Design review of a nanobody against a fructose-like phosphotransferase IIB component

The target was fructose-like phosphotransferase enzyme IIB component 2 from Bacillota, possibly a single domain of it. Its binding site consisted mainly of a helix and nearby loops.

Target sequence: MKSQGFLFTMKVKKGGTAMKKKIVGLCACPAGIAHTYIVADKLEGEAKRMGYEAKVETQGFAGIENELTREDLNEASLIILANDIAISGEERFEGYEAKTVHSSMHEILHHAHEVIERFFEKEG

Starting nanobody (VHH) sequence: ELQLVESGGGLVQAGGSLTVSCAASGFTGGFLIEGWSRQAPGKERELVAAILLSGRTLYADTVKGRFTISRDNAKNTLYLQMNSLKPEDTAMYYCAKVGPGNYGDFNYWGQGTQVTVSG

Predicted complex (target, then binder):
Amino acid sequence: MKSQGFLFTMKVKKGGTAMKKKIVGLCACPAGIAHTYIVADKLEGEAKRMGYEAKVETQGFAGIENELTREDLNEASLIILANDIAISGEERFEGYEAKTVHSSMHEILHHAHEVIERFFEKEG
Amino acid sequence: ELQLVESGGGLVQAGGSLTVSCAASGFTGGFLIEGWSRQAPGKERELVAAILLSGRTLYADTVKGRFTISRDNAKNTLYLQMNSLKPEDTAMYYCAKVGPGNYGDFNYWGQGTQVTVSG
């Protein structure tokens, strides 16, 4: 796909926003129900505060929530896997290694900003 | 001292509805997660519903579509509306909260209110 010149050439307004880069994540933890969901909220909130579109899948007591689709993975500029256990559907992420960062619940909880910032600094 | 007091439990026929409440008194700072767990005799306690500080709600598959968690911040009260009740919903229902700075597990619990579903 051409990166520009067709749908996103300048100040394209979509619901009052310009087209943003997208971060997607997945949080899964066996220990406490609180870890999975608090970390997911932290990651989503930090990404949005930094100016990114965000979608974070969780796998916990409520089953799979906000499940990442192939479209989500293709649109994402960064994929963050913050899973402390094996996840359902891990094969979905095959082929996306160049934009995937493996992290931990603890790292995201305390350092989400730095994880995101470090990735884009390395690219740029 | 924080106190969590559940109320509204009782005996209800299968297919019926019931609302349980959890009133918080004392110091009631922002909680990261508020939730309802239940424990049937001889079984482990299980989380059935939670509401995050963000307002996001979450439900175990066994209660999705039947239970609704909500909170009234002005009254410091957490609610669980239970519809289409089944005998397997029979349990002691506990209000639970995750305090600020505790990222592991629920660390504040009420004493529970009994819900018994007959028929």
């Amino acid at each position: 796909m051409k990166s520009q010149g067709f749908l996103f050439t300048m100040k394209v307004k979509k619901g009052g926003t310009a087209m943003k880069k997208k971060i997607v994540g997945l949080c899964a933890c066996p220990a406490g129900i609180a870890h999975t969901y608090i970390v997911a909220d932290k990651l989503e909130g930090e990404a949005k505060r930094m100016g990114y579109e965000a979608k974070v899948e969780t796998q916990g007591f409520a089953g799979i929530e906000n499940e990442l689709t192939r479209e989500d993975l293709n649109e994402a500029s960064l994929i963050i896997l913050a899973n402390d256990i094996a996840i359902s559907g891990e094969e979905r992420f095959e082929g996306y290694e160049a934009k995937t960062v493996h992290s931990s619940m603890h790292e995201i909880l305390h350092h989400a900003h730095e994880v995101i910032e470090r990735f884009f600094e390395k690219e740029g | 001292e924080l106190q969590l007091v559940e109320s509204g439990g009782g005996l209800v026929q299968a297919g019926g509805s019931l609302t349980v409440s959890c009133a918080a008194s004392g110091f009631t700072g922002g909680f990261l997660i508020e939730g309802w767990s239940r424990q049937a005799p001889g079984k482990e306690r299980e989380l059935v519903a939670a509401i995050l500080l963000s307002g996001r709600t979450l439900y175990a598959d066994t209660v999705k579509g039947r239970f609704t968690i909500s909170r009234d911040n002005a009254k410091n009260t957490l609610y669980l509306q239970m519809n289409s009740l089944k005998p397997e919903d029979t349990a002691m229902y506990y209000c639970a909260k995750v305090g600020p700075g505790n990222y592991g597990d629920f660390n504040y619990w009420g004493q529970g209110t009994q819900v018994t579903v007959s028929g």

Numbering runs sequentially along each chain and follows no antibody scheme. Every structure and outcome here reflects a computed prediction, not a laboratory measurement.

The target helix presented Ala34, His35, Tyr37 and Ile38, followed by the acidic Asp41 and Glu44. Loops added Ile33, Phe61, Ala62 and Glu65, and another helix supplied Leu109. At the start, the binder's CDR1 lay against target Ala34 and Ile38, CDR2 reached Tyr37, Asp41 and Phe61, and CDR3 met Ile33, His35, Ile38 and Leu109. Framework residues engaged the target's loops. Each step modified the incumbent, the best design so far.

The first step, L52A/S54D, greatly weakened predicted binding. Binder Leu52 had rested against target Tyr37, and binder Ser54 had hydrogen-bonded to target Asp41. The variant could not be placed reliably. Lost packing and repulsion between two carboxylates were both plausible causes, and the starting design stayed.

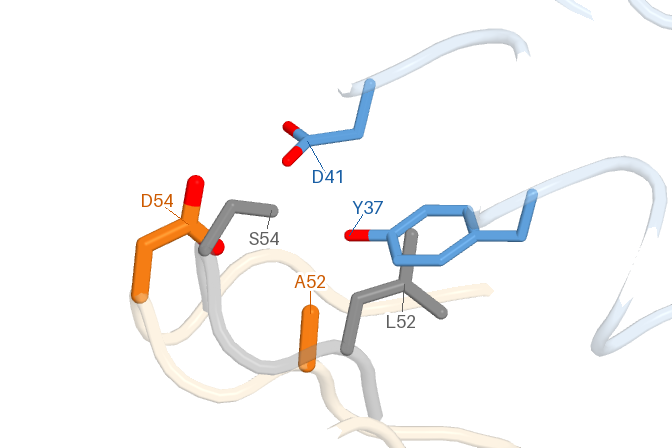
L52A/S54D beside target Tyr37 and Asp41, with old side chains gray, new ones orange and target residues blue. In every panel, a dashed line is a polar contact in that particular model; the discussion ignores those that don't recur across predictions.

All told, the L52Y variant was predicted to bind far more weakly. It had no dependable binding mode, so nothing showed whether tyrosine could take over leucine's contact with target Tyr37. The rigid ring may have been too bulky.

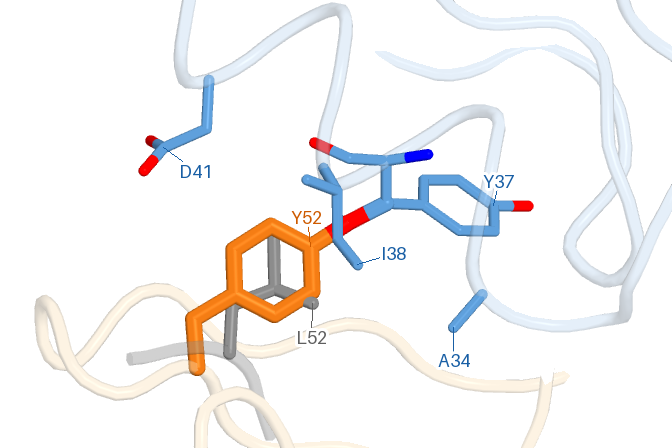
L52Y with target Ala34, Tyr37, Ile38 and Asp41.

Were the binder to take on G99Y/Y103F, the expected result would be a large loss of binding. Binder position 99 made no consistent contact before or after. Binder Tyr103 had touched target Ile38 and Leu109 and made a backbone hydrogen bond to His35, whereas phenylalanine lay against target His35, Val39, Met105 and Leu109 without that bond. Replacing the flexible glycine may have reshaped CDR3, but the two effects were not separated.

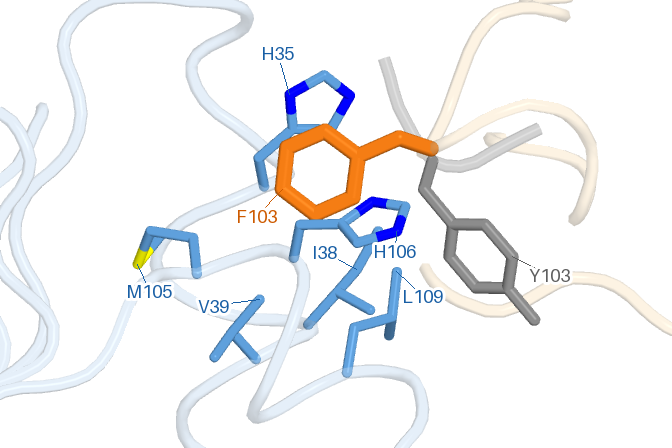
Y103F among target His35, Ile38, Val39, Met105, His106 and Leu109.

Assessed next, L52W was modelled as binding much less strongly than the incumbent. Leucine's fit against target Tyr37 gave way to an uncertain placement of the whole binder. As with tyrosine, this suggested little room for a broad aromatic ring.

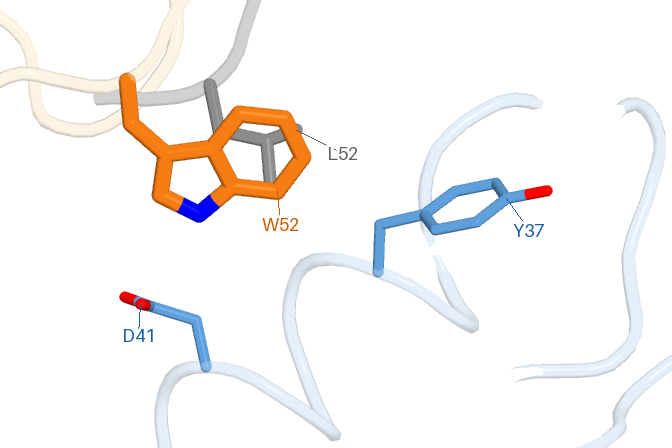
L52W next to target Tyr37 and Asp41.

When V98I was introduced, predicted binding was essentially unchanged. Binder Val98 had only grazed target Ala34, and the slightly longer isoleucine settled against it. The fuller contact brought no evident benefit, so valine was retained.

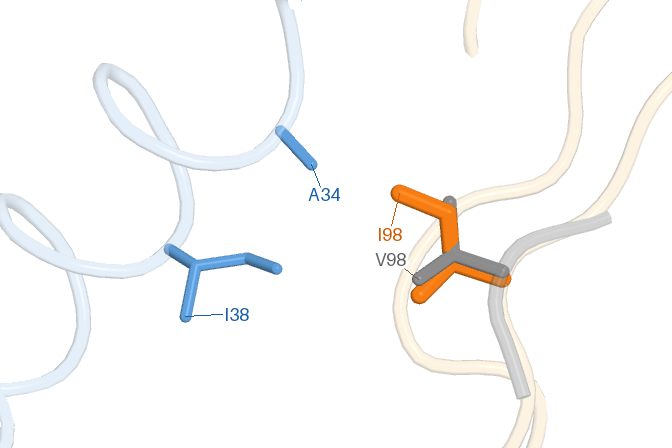
V98I near target Ala34 and Ile38.

The consequence of L52R/D105N was stronger predicted binding, and this variant became the incumbent. Binder Arg52 kept the contact with target Tyr37 and added packing and a salt bridge with Asp41. Arginine's slender chain can lie along a ring while its charged tip reaches an acid, which probably suited this spot. Binder Asn105 brushed target Gly32 and Ile33, where aspartate had made no steady contact, and its share of the gain was unresolved.

Elsewhere, binder Ile33 gained contact with target Tyr37, binder Leu53 a backbone hydrogen bond to target Asp41, and binder Arg56 a salt bridge with target Glu44. Binder Ala50 eased away from target Phe61.

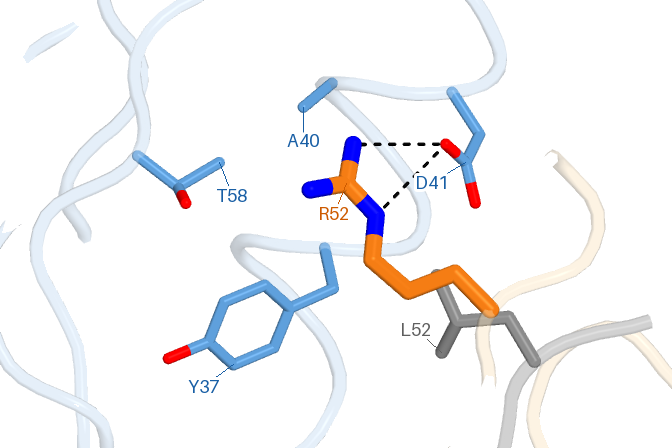
L52R with target Tyr37, Ala40, Asp41 and Thr58.

Overall, the A50K/L53P variant was predicted to bind far more weakly. Binder Ala50 had sat at the edge of target Phe61, and the backbone of binder Leu53 had bonded to target Asp41. No reliable complex emerged. Lysine may have crowded a hydrophobic patch, while proline, which lacks an amide hydrogen, may have disrupted the backbone bond.

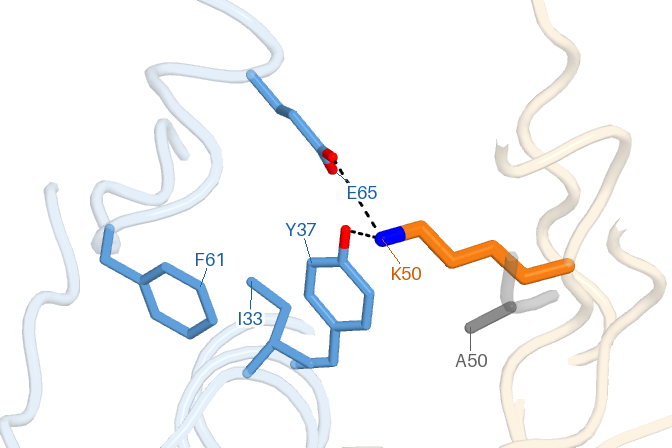
A50K amid target Ile33, Tyr37, Phe61 and Glu65.

Taking on R52Y/Y103L led to a large predicted loss of binding. Binder Arg52 had engaged target Tyr37 and Asp41, and binder Tyr103 had covered target Ile38 and Leu109. The new arrangement was uncertain. Tyrosine at binder position 52 could not form the salt bridge and had already fared badly alone, making it the likelier cause.

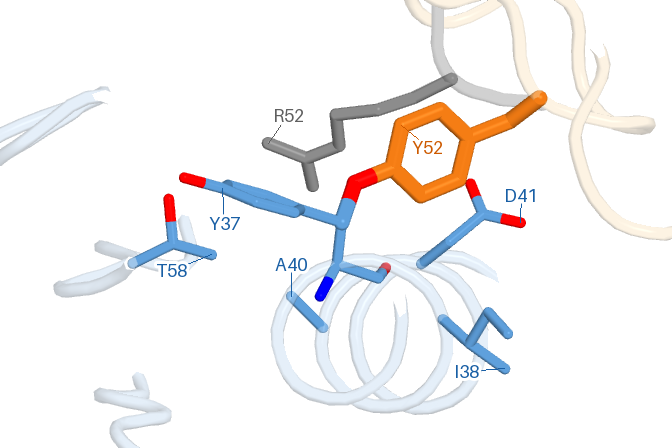
R52Y with target Tyr37, Ile38, Ala40, Asp41 and Thr58.

The I33M variant was computed to bind about as strongly as the incumbent and was not adopted. Methionine kept target Tyr37 but exchanged Ile38 for Ala34. Binder Phe106 gained contact with target Ile33, while binder Tyr103 lost target Ile38, suggesting an even trade of hydrophobic contacts.

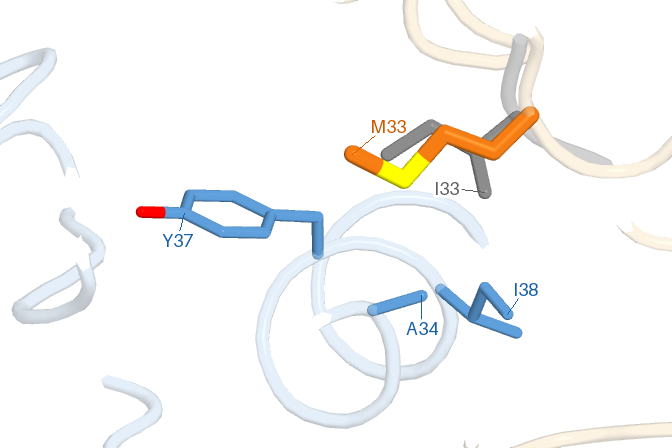
I33M beside target Ala34, Tyr37 and Ile38.

When R56Y/V98R was introduced, predicted binding fell sharply. Binder Arg56 had paired with target Glu44, and binder Val98 had by now come to rest on target Ile38. The variant had no trustworthy placement. Either losing the salt bridge or pushing a long, charged side chain against a nonpolar surface could have been responsible.

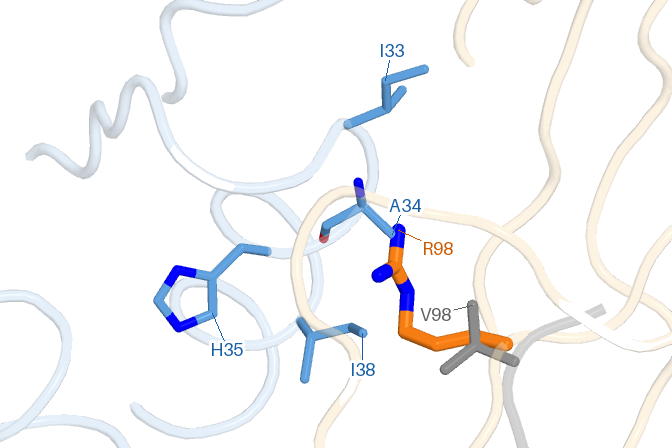
V98R laid onto the earlier design's pose, with target Ile33, Ala34, His35 and Ile38.

I33M/R56Y strengthened predicted binding, and both substitutions were carried forward. Binder Tyr56 replaced the salt bridge to target Glu44 with a hydrogen bond and packing against the same residue. Binder Met33 again met target Ala34 and Tyr37, and binder Phe106 reached target Ile33. Since I33M alone had been neutral, tyrosine appeared to supply the gain, at least alongside methionine. That also pointed to V98R as the liability in the preceding step.

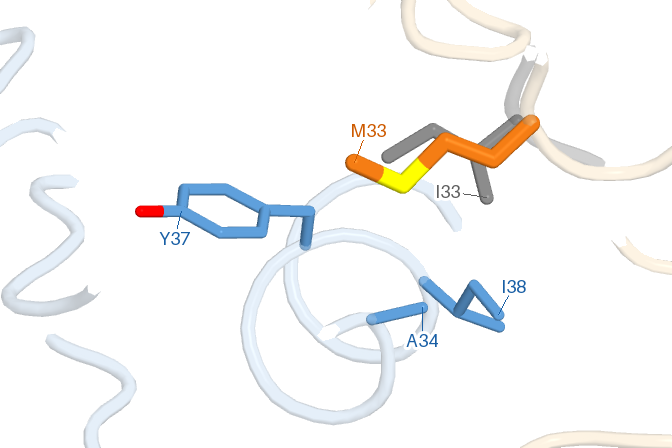
I33M with target Ala34, Tyr37 and Ile38.

On balance, the L53N/Y56R variant was expected to bind more weakly, and it was set aside. Binder Asn53 preserved the backbone hydrogen bond to target Asp41, while binder Arg56 restored the salt bridge with target Glu44 in place of tyrosine's contacts. This fitted a preference for tyrosine's packing and hydrogen bonding, although a cost from asparagine could not be excluded.

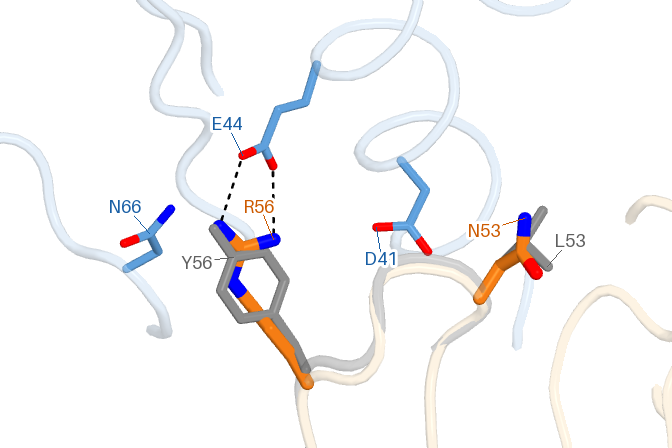
L53N/Y56R near target Asp41, Glu44 and Asn66.

Giving the binder L58W resulted in a large loss of predicted binding. Binder Leu58 had nestled among target Tyr37, Phe61, Ala62 and Glu65. With tryptophan, no convincing complex formed, probably because this space could not accommodate the much larger side chain.

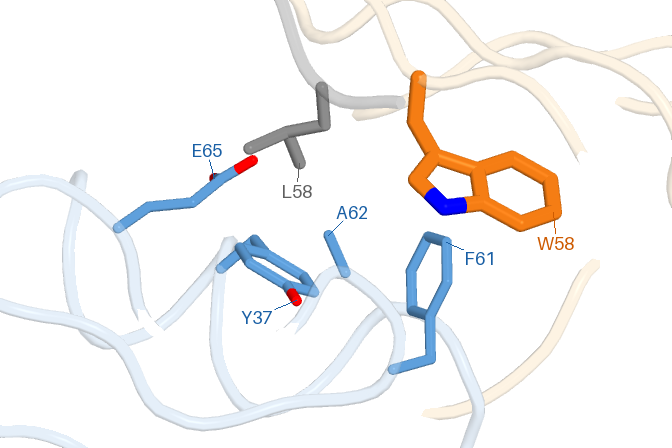
L58W among target Tyr37, Phe61, Ala62 and Glu65.

The R52D variant was modelled as binding far less strongly than the incumbent. Arginine's packing on target Tyr37 and salt bridge with Asp41 gave way to an unresolved interface. A short acidic side chain would offer the ring little surface and would likely repel the target's aspartate.

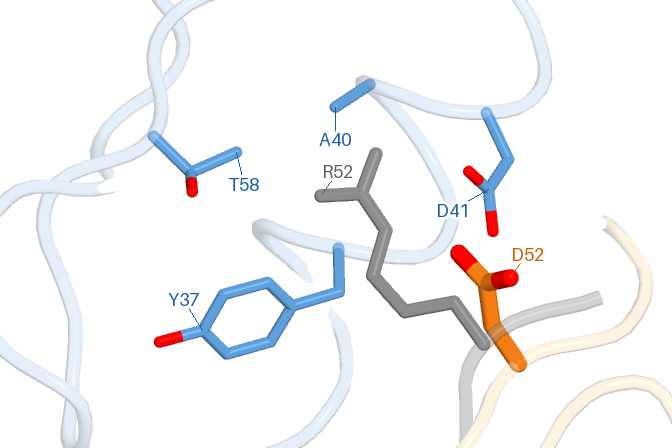
R52D laid onto the earlier design's pose, with target Tyr37, Ala40, Asp41 and Thr58.

When R52L/L58I was introduced, predicted binding was greatly weakened. Binder Leu52 still touched target Tyr37 and Asp41 but made no salt bridge, and binder Ile58 kept target Tyr37 and Phe61 while losing Ala62 and Glu65. Hydrogen bonds from binder Leu53, Tyr56 and Lys64 to target Asp41, Glu44 and Ala62, respectively, also disappeared, although binder Met33 gained target Ile38. The pair seemed to loosen the region around CDR2, with neither substitution separately accountable.

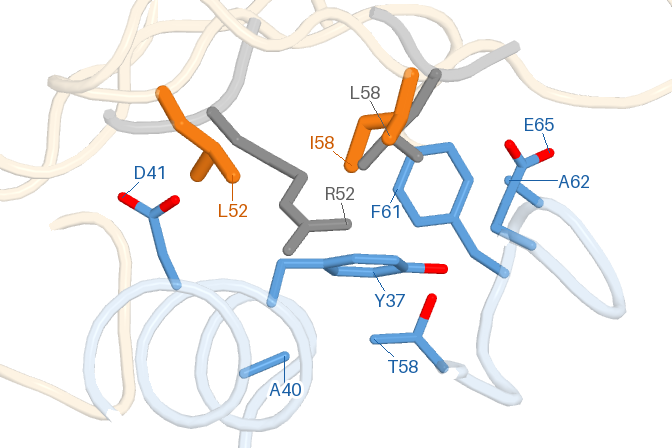
R52L/L58I with target Tyr37, Ala40, Asp41, Thr58, Phe61, Ala62 and Glu65.

The consequence of S54L was stronger predicted binding, and it joined the incumbent. Binder Ser54 had hydrogen-bonded to target Asp41, whereas leucine lay against both Asp41 and Glu44. Acidic side chains have nonpolar stems, and with binder Arg52 and Leu53 already serving as polar partners, covering those stems may have been worth more than serine's bond.

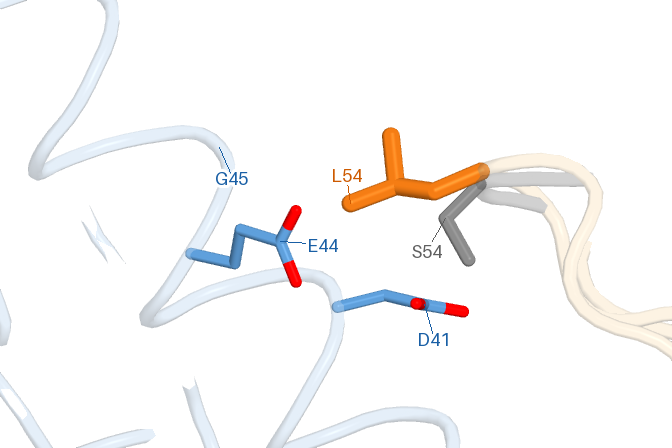
S54L beside target Asp41, Glu44 and Gly45.

All told, the Y103S variant was predicted to bind about the same, so tyrosine stayed. Serine maintained the contact with target Leu109, and binder Val98 gained packing on target Ile38. The aromatic ring appeared dispensable in this background.

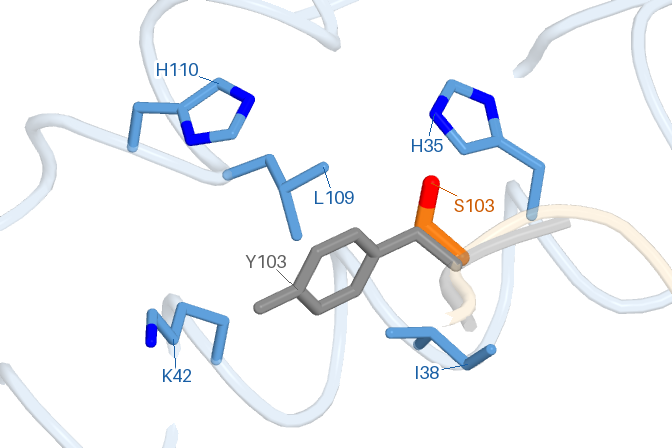
Y103S with target His35, Ile38, Lys42, Leu109 and His110.

Were the binder to take on R52W/Y103D, the expected result would be a severe loss of binding. Binder Arg52 had held target Tyr37 and Asp41, and binder Tyr103 had touched target Leu109. The variant could not be positioned with confidence. Tryptophan removed the salt bridge and reintroduced a poorly tolerated ring, though aspartate near a target leucine may also have hurt.

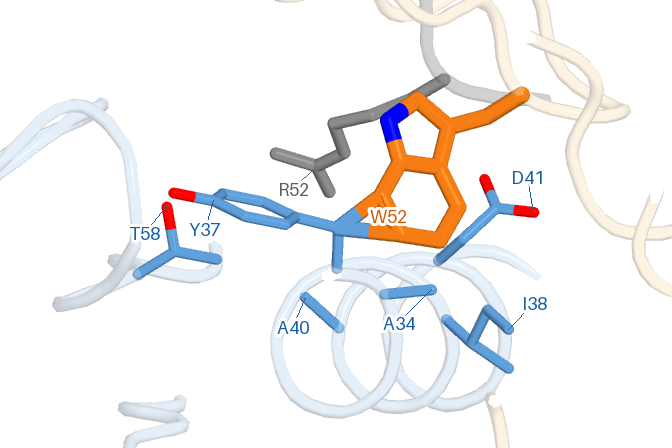
R52W with target Ala34, Tyr37, Ile38, Ala40, Asp41 and Thr58.

The best design overall carried I33M/L52R/S54L/R56Y/D105N. It was predicted to bind far better than the start, with a confidently modelled interface.

Final sequence: ELQLVESGGGLVQAGGSLTVSCAASGFTGGFLMEGWSRQAPGKERELVAAIRLLGYTLYADTVKGRFTISRDNAKNTLYLQMNSLKPEDTAMYYCAKVGPGNYGNFNYWGQGTQVTVSG

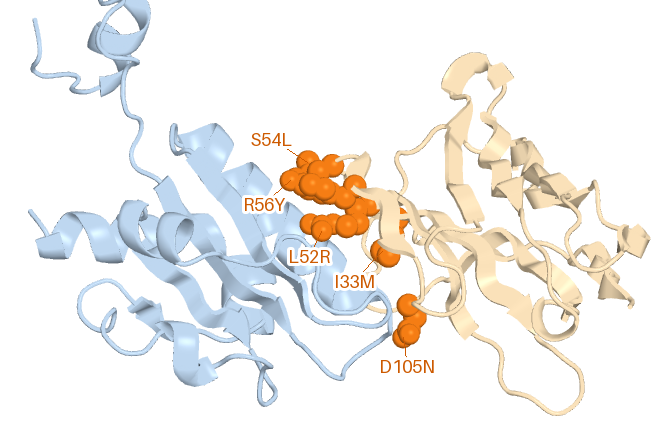
The final complex, with the target pale blue, the binder pale orange and side chains that differ from the start as orange spheres.

The predictions favored a CDR2 fitted closely to target Tyr37, Asp41 and Glu44. On the binder, that meant arginine at 52 for packing and charge pairing, a backbone at 53 free to hydrogen-bond, leucine at 54, tyrosine at 56, and leucine at 58 between the target's helix and its Phe61 loop. Around these, binder Leu32, Met33, Leu47, Ala60 and Phe106 supplied hydrophobic contacts. Binder Lys64 bonded to target Ala62 and Glu65, and binder Gly104 paired backbone to backbone with target Ile33 and Ala34. Most of these supporting positions were never varied, but binder position 33 accepted isoleucine or methionine, 98 valine or isoleucine, and 103 tyrosine or serine.

The predictions disfavored aromatic or acidic residues at binder position 52 and tryptophan at 58. Lysine at 50, proline at 53, aspartate at 54, arginine at 98 and tyrosine at 99 were also suspect, though each was seen only in a pair. Across the target's acidic patch, the favored combination was a well-placed positive charge flanked by neutral side chains that packed closely.